# A minibinder against heat shock protein 70 from Dreissena polymorpha

Target sequence: MRSFFRATFYEIIQHTSDLLEKPECKGIDAILMVGGFSESNFLQEIVKMMFSQLKIIVPPEAGLAVLKGAVIYGHCPTAITERISKYTYGIESSVVFNEKIHPLSKRFVLNDGSFRCRGVFSIIVREGDKLVVGGAHKEKSFNAVDESSKLVSINIFRSRDINAKFITDLGCKHVGTIEVPLAGRGTDRSVTVRMLFGGTEIIVECVEKATNRIKRLNIDFLA

Starting binder sequence: MPDLRRVDIRIKPRNDDEAIEAVLRLARRLRRRFRRDDDGRPFRFVHIRVYNGDRLHPILVIIV

Computed backbone of the complex, before any changes:
């Protein structure tokens, strides 16, 4: 090994040692190394020597490629059965305006003269919820508010607040938009929004009721 | 000091090979995520907590 990599390797060892002393890392019994430098015999030997009380796992790149192959992915899609949601996720919606709880700045009027509140955070998944892999955790249906619109935009938001009320609340972040074509006319046209856990991401699935057309968006839940 | 992210997963593997594959799949996803974000860091750490029934297997992942 050329010596110019040694400083980085010793930095890795020092940071690993510091992390293992933290209370939140109590009970760690294995280290898994991935990436280009993980194949370095020098780094592997130092990690094994310094953390000899732990199981050191270094998958070979060839073995990792085989694990990514069609055989293993095809036979193991259900191995991760649940994830714990790091954020509250929901969609932007509108509801019937209620003067007692809705700020006037969010009021708007429909063609029939009725008032609605814009910017409501309609929660689908709460922080801490168990997300079942391959299934919908929860779904909500939404109707068109405009009888003549040909498109609805489904705006997805996240927050650390399990009781987020508005998309303008502090800490709410827009994470994606799905545009769903709407067939026909009227306000009885509906779209069902589902959140699915696909192992390493959240899949937002929108189903137009009239046509059963499906639109999907993947959200990287690790960010 | 690099940020330590924690990821909690529950698995229902049929055998040990399937459990290892699930963890490696997650680690590969983490590696791709960090490459896309490219913040100049030469390595990263993730704490993966793996629940298999009532058993907990906490793993430190070093992405280099």
């Amino acid at each position: 090994m050329r010596s110019f990599f040694r400083a980085t390797f010793y930095e890795i060892i020092q940071h690993t040692s510091d992390l293992l002393e933290k209370p939140e890392c109590k009970g760690i019994d294995a280290i898994l190394m991935v990436g280009g430098f993980s194949e370095s015999n020098f780094l592997q030997e130092i990690v094994k020597m310094m953390f000899s009380q732990l199981k050191i796992i270094v998958p070979p790149e060839a073995g990792l490629a085989v694990l990514k192959g069609a055989v293993i992915y095809g036979h193991c899609p259900t191995a991760i059965t649940e994830r714990i949601s790091k954020y509250t996720y929901g969609i932007e919606s509108s509801v019937v305006f209620n003067e007692k709880i809705h700020p006037l700045s969010k009021r708007f009027v429909l063609n029939d003269g009725s008032f609605r509140c814009r910017g409501v955070f309609s929660i689908i998944v709460r922080e801490g919820d168990k997300l079942v892999v391959g299934g919908a955790h929860k779904e909500k249906s939404f109707n068109a508010v405009d009888e003549s619109s040909k498109l609805v935009s489904i705006n997805i938001f996240r927050s650390r607040d399990i009781n987020a009320k508005f998309i303008t609340d502090l800490g709410c972040k827009h994470v994606g938009t799905i545009e769903v074509p709407l067939a026909g006319r009227g306000t009885d046209r509906s779209v069902t929004v589902r959140m699915l856990f696909g192992g390493t991401e959240i899949i937002v699935e929108c189903v137009e009721k009239a046509t059963n057309r499906i639109k999907r968006l993947n959200i990287d839940f690790l960010a | 000091m690099p940020d330590l992210r924690r990821v909690d997963i529950r698995i229902k593997p049929r055998n040990d090979d399937e459990a290892i594959e699930a963890v490696l799949r997650l680690a590969r996803r983490l590696r791709r995520r960090f490459r896309r974000d490219d913040d100049g860091r030469p390595f990263r750490f993730v704490h993966i907590r793996v629940y298999n029934g009532d058993r907990l297997h906490p793993i430190l992942v070093i992405i280099v």

All structures and effects on binding here are computed rather than measured, and they may be mistaken.

## Contacts with the target's helices

The first mutant, with aspartate in place of the binder's Glu21, alanine in place of Phe43 and arginine in place of Leu60, is predicted to be severely damaging. No reliable complex emerges. In the starting design, Glu21 meets target Ile72, Phe43 covers target Thr8, Glu11, Ile12 and His15, and Leu60 lies against target Leu20 and Ile28. Losing an aromatic ring and putting a charge among hydrophobic residues could both be costly, but the effects cannot be separated.

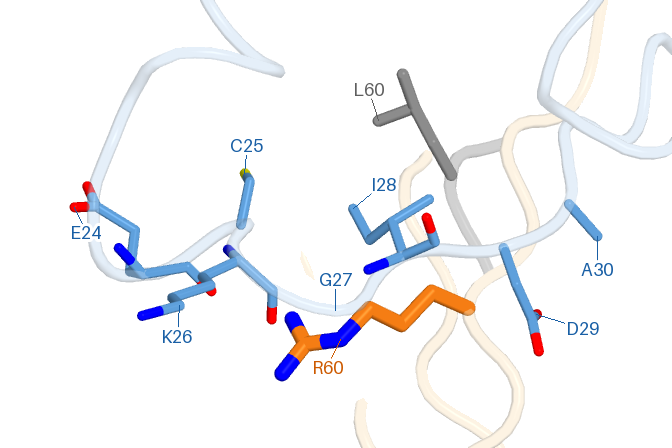
Arginine in place of Leu60, overlaid on the earlier pose near target Ile28 and Ala30, with the old side chain gray, the new one orange and target residues blue. Throughout, dashed lines are the polar contacts of just the one model drawn; a bond that most other predictions lack is treated as absent in the text.

Serine in place of binder Leu4 is predicted to impair binding greatly. The leucine rests against target Leu19, and without it the model finds no dependable placement for the binder. A small polar side chain probably cannot replace this hydrophobic contact.

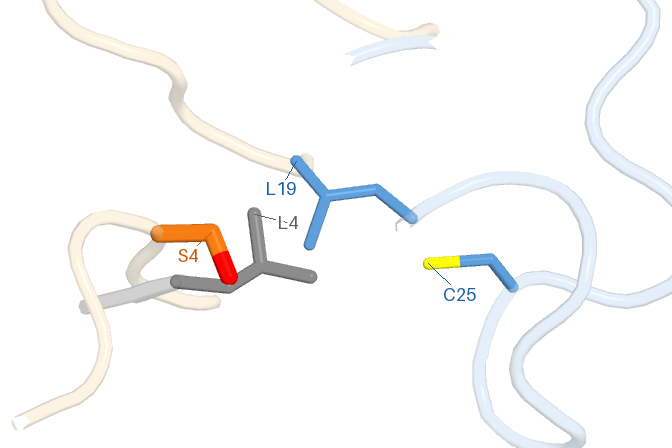
Serine in place of Leu4, overlaid on the earlier pose beside target Leu19 and Cys25.

## The binder's first strand and neighboring helix

Together, methionine in place of Lys12, valine in place of Ala22 and valine in place of Ile59 are predicted to be harmful. Binder Met12 keeps the backbone hydrogen bond to target Ala79 and the contact with Thr81. Val22 touches target Ala79 as well as Ile80, and Val59 still meets target Ala30. With so much preserved, the contacts offer no clear explanation.

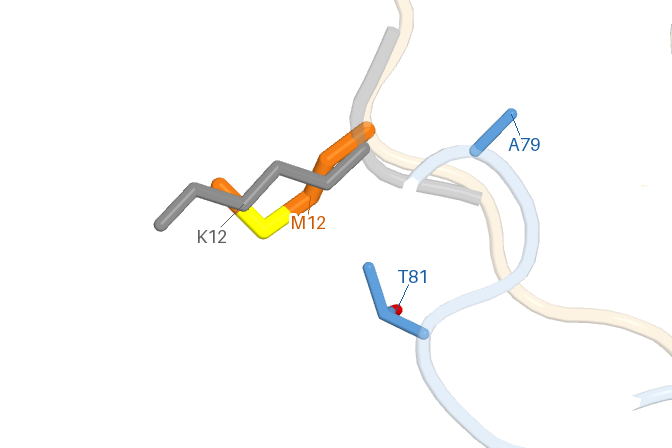
Methionine in place of Lys12, with target Ala79 and Thr81.

With phenylalanine alone in place of Lys12, the binder is predicted to bind far more weakly, and its position becomes uncertain. Both hydrophobic replacements fare poorly, suggesting that the site beside target Thr81 prefers a flexible, charged side chain, though methionine is not tested alone.

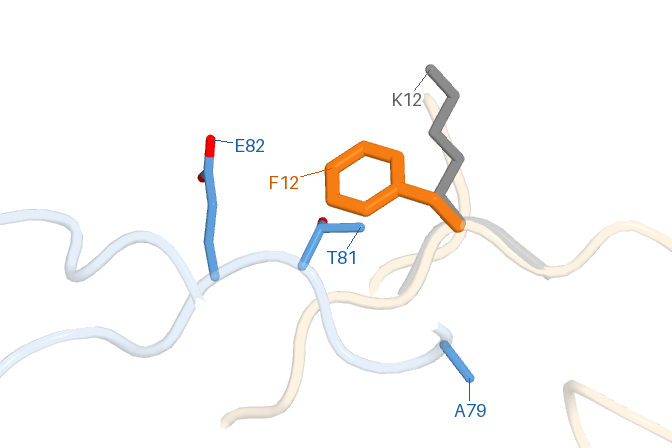
Phenylalanine in place of Lys12, overlaid on the earlier pose near target Ala79, Thr81 and Glu82.

A mutant with tyrosine in place of Ala22, isoleucine in place of Arg33 and methionine in place of Leu60 is predicted to be highly damaging. It yields no trustworthy complex. Tyrosine may crowd target Ile80, isoleucine cannot make arginine's salt bridge to target Asp220, and methionine may fit differently against target Leu20 and Ile28. Any of these could be responsible.

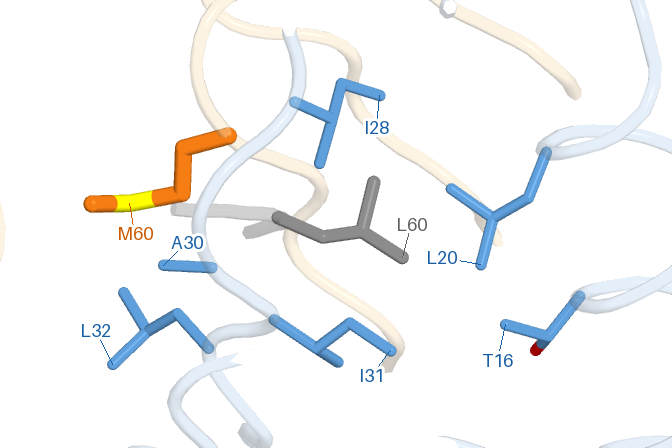
Methionine in place of Leu60, among target Thr16, Leu20, Ile28 and Ile31.

Aspartate in place of Ala27, in the binder's helix, is predicted to be very harmful. The alanine only grazes target Leu32 and Val34, yet the mutant has no convincing binding mode. A carboxylate here would probably shed water without finding a polar partner.

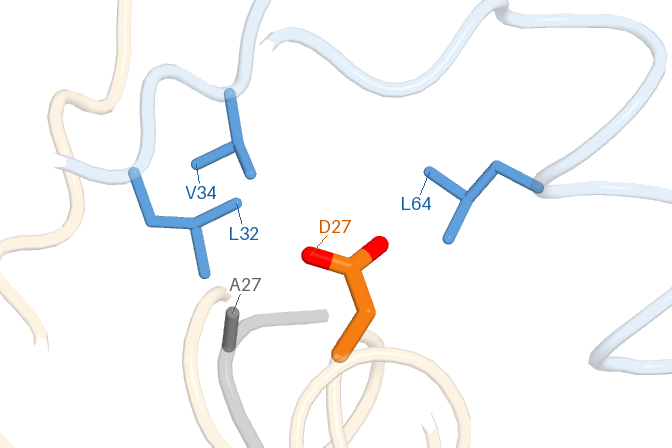
Aspartate in place of Ala27, overlaid on the earlier pose near target Leu32, Val34 and Leu64.

Methionine in place of binder Asp8 is predicted to impair binding severely. The aspartate lies against target Ile84, with its backbone hydrogen-bonded to target Arg83. The mutant cannot be placed reliably, although a hydrophobic side chain might seem a natural partner for isoleucine.

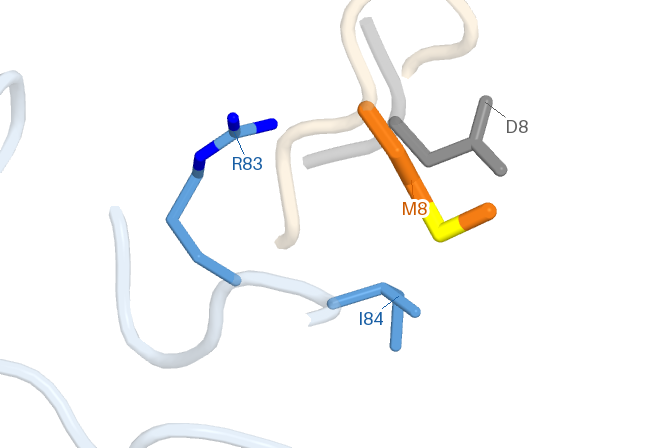
Methionine in place of Asp8, overlaid on the earlier pose beside target Arg83 and Ile84.

Leucine in place of Asp8 is predicted to be very damaging too, again leaving the complex uncertain. Short, charged aspartate may suit this strand better than larger nonpolar residues, but its contacts do not show why.

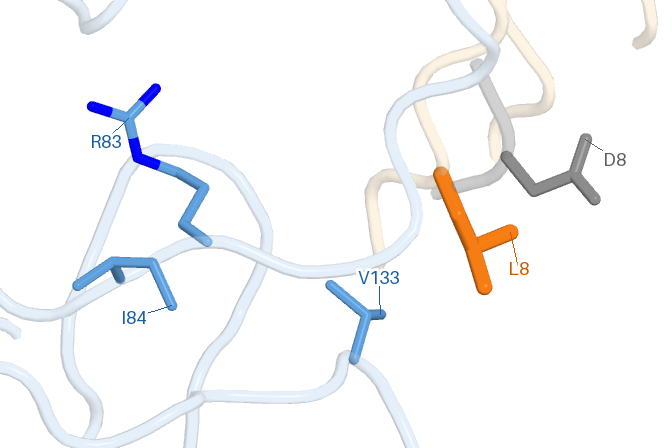
Leucine in place of Asp8, with target Arg83, Ile84 and Val133.

## The binder's sheet and adjoining loops

Leucine in place of His47, on the binder's second strand, is predicted to improve binding. Histidine touches target Ile28, whereas leucine meets target Glu24, perhaps along the nonpolar part of its side chain. Elsewhere, binder Arg33 reaches target Leu222, Tyr51 reaches target Ile84, and His57 hydrogen-bonds to target Asp29. Some contacts disappear, including the bond from binder Asp8 to target Arg83, so the benefit may come from a broader resettling. This mutant becomes the current lead.

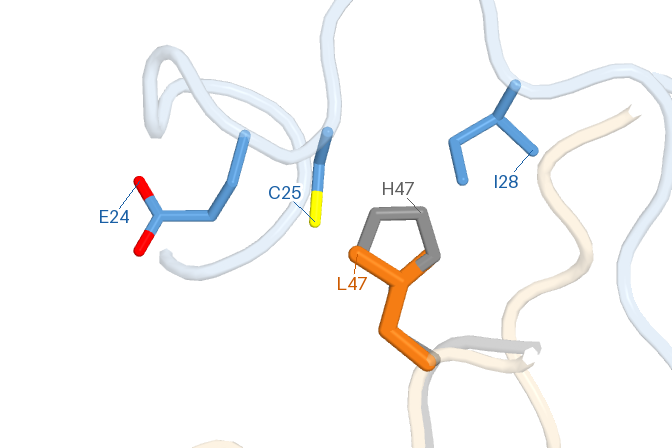
Leucine in place of His47, with target Glu24, Cys25 and Ile28.

On that background, leucine in place of Glu18, threonine in place of Arg29 and asparagine in place of Phe43 are predicted to be harmful. Binder residue 18 gives up a faint contact with target Ala79. Thr29 still touches target Thr200, but lacks arginine's hydrogen bond to it and the salt bridge to target Glu201. Asn43 leaves the target helix that phenylalanine covers. Either of the last two losses could explain the decline.

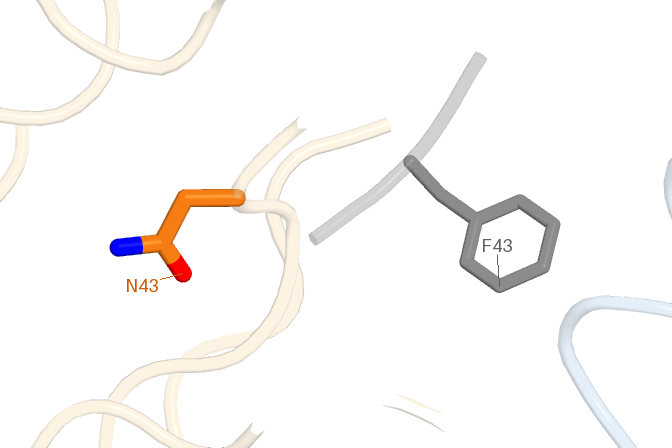
Asparagine in place of Phe43, with the old binder overlaid on the new pose and no target residue close enough to draw.

The next mutant has aspartate in place of Phe43, alanine in place of Val61 and alanine in place of Val64, and is predicted to bind more weakly than the current lead. Binder Asp43 also loses the target helix. Ala61 still meets target Leu32, while Ala64 adds a backbone bond to target Gly36 but no longer lies against Gly35 and Ser38. Every mutant lacking Phe43 fares poorly, which suggests that the ring matters, although other edits always accompany its loss.

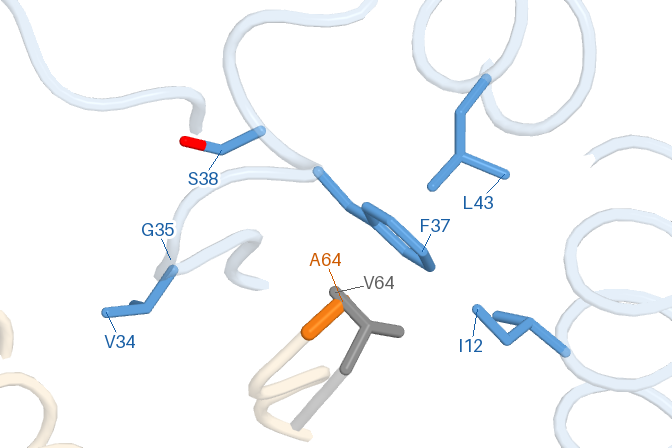
Alanine in place of Val64, near target Val34, Gly35, Phe37 and Ser38.

Tyrosine in place of Asp8 is predicted to impair binding. It still touches target Ile84, but binder Tyr51 loses its own contact there, and Arg33 and Pro42 part from target Leu222 and Thr8, respectively. Binder Arg6 gains a salt bridge to target Glu24, apparently without compensating. Extra bulk at position 8 again seems unwelcome.

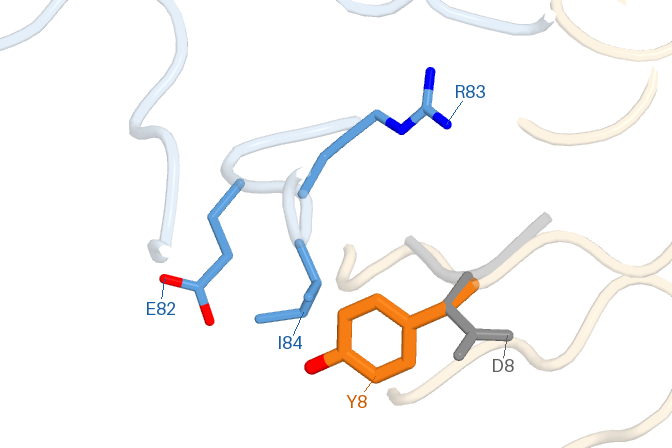
Tyrosine in place of Asp8, beside target Glu82, Arg83 and Ile84.

Combining methionine in place of Leu30, tyrosine in place of Val61 and serine in place of Val64 is predicted to be severely damaging. Binder Met30 loses leucine's contact with target Leu222, Tyr61 stays against target Leu32, and Ser64 hydrogen-bonds to the backbone of target Phe37 and Ser38. The whole binder shifts, and its Lys12 loses the backbone bond to target Ala79. The new polar contacts seem not to offset the displacement.

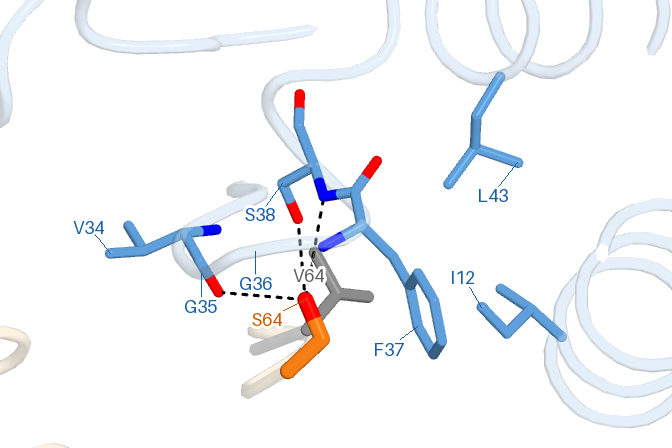
Serine in place of Val64, near target Val34, Phe37 and Ser38.

## The binder's helix and amino terminus

Glutamate in place of Asp3, isoleucine in place of Leu24 and alanine in place of Val61 are together predicted to be advantageous. Neither acidic residue at binder position 3 holds a lasting target contact. Ile24 keeps target Pro59 and trades Leu32 for Tyr73, while Ala61 only brushes target Leu32. The branched isoleucine may fit this hydrophobic surface better, but no edit can be credited alone. All three are carried forward into the current lead.

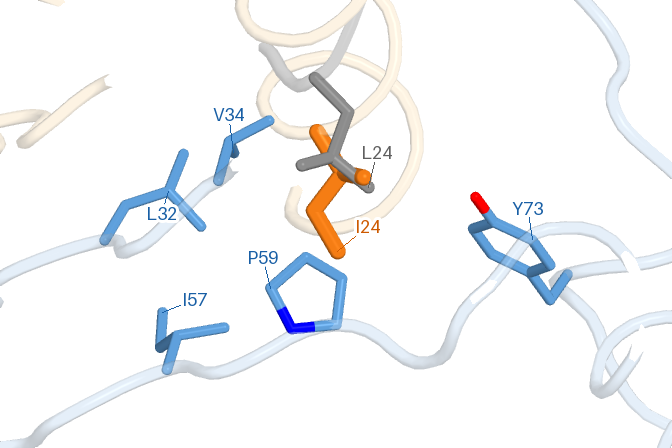
Isoleucine in place of Leu24, with target Leu32, Pro59 and Tyr73.

Serine in place of Leu4, now on this background, is predicted to be very harmful. The contact with target Leu19 vanishes, as does that between binder Glu21 and target Ile72. The repeated result supports a hydrophobic anchoring role for Leu4.

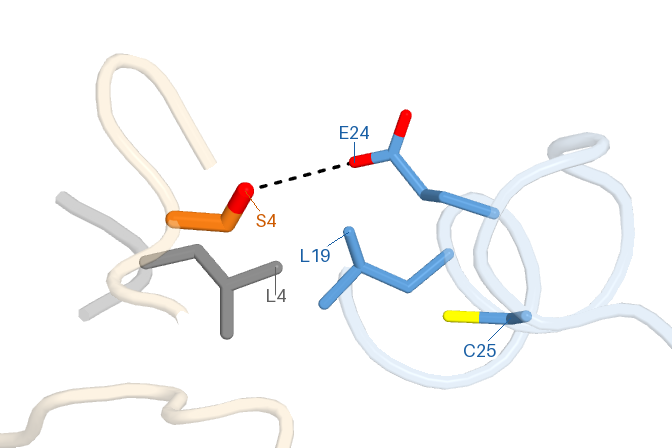
Serine in place of Leu4, near target Leu19, Glu24 and Cys25.

With tryptophan in place of Leu4, isoleucine in place of Arg5 and asparagine in place of Arg33, the binder is predicted to bind much more weakly. Trp4 keeps target Leu19 and also reaches Lys22 and Glu24. However, binder Ile5 loses arginine's salt bridge to target Asp220 and its contact with Leu222, and Asn33 no longer reaches target Asp220. Removing both positive charges from this acidic site is a plausible cause, though tryptophan may contribute.

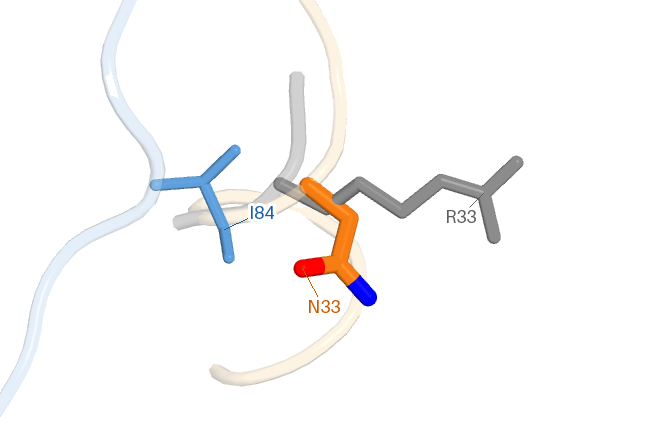
Asparagine in place of Arg33, with the old binder overlaid on the new pose and target Ile84 drawn.

## What this target wants from a binder

The best design carries Glu3, Ile24, Leu47 and Ala61. It is predicted to bind far more tightly than the starting design, with a confidently modelled interface.

Final binder sequence: MPELRRVDIRIKPRNDDEAIEAVIRLARRLRRRFRRDDDGRPFRFVLIRVYNGDRLHPILAIIV

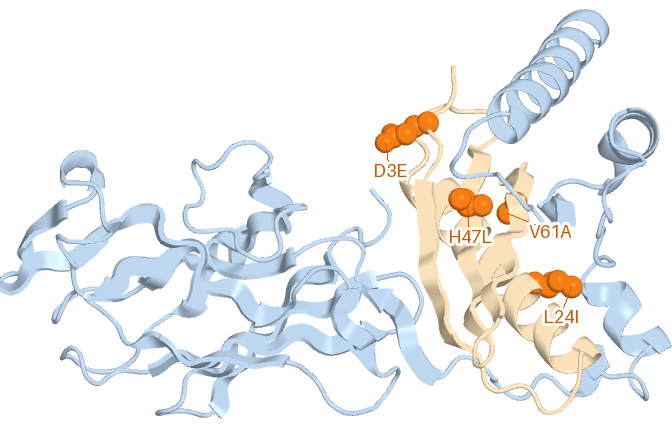
The final complex, with the target pale blue, the binder pale orange and side chains that differ from the start as orange spheres.

The predictions favor backbone pairing at two sites: binder residues 8, 10 and 12 along target Ala79 to Ile84, and binder residues 58, 60, 62 and 64 along target Asp29 to Val34. Around these, they favor hydrophobic side chains, with binder Leu4 against target Leu19 and Leu47 beside target Glu24. Edits made only in combination give more tentative support to binder Phe43 over target Ile12 and His15, Leu60 against target Leu20, Ile24 against target Pro59 and Tyr73, and arginines near target Asp220 and Glu201.

The predictions argue against a small polar residue at binder position 4, bulky replacements for Asp8, an aromatic ring in place of Lys12, and a negative charge at position 27, where alanine suits the nonpolar surface of target Val34.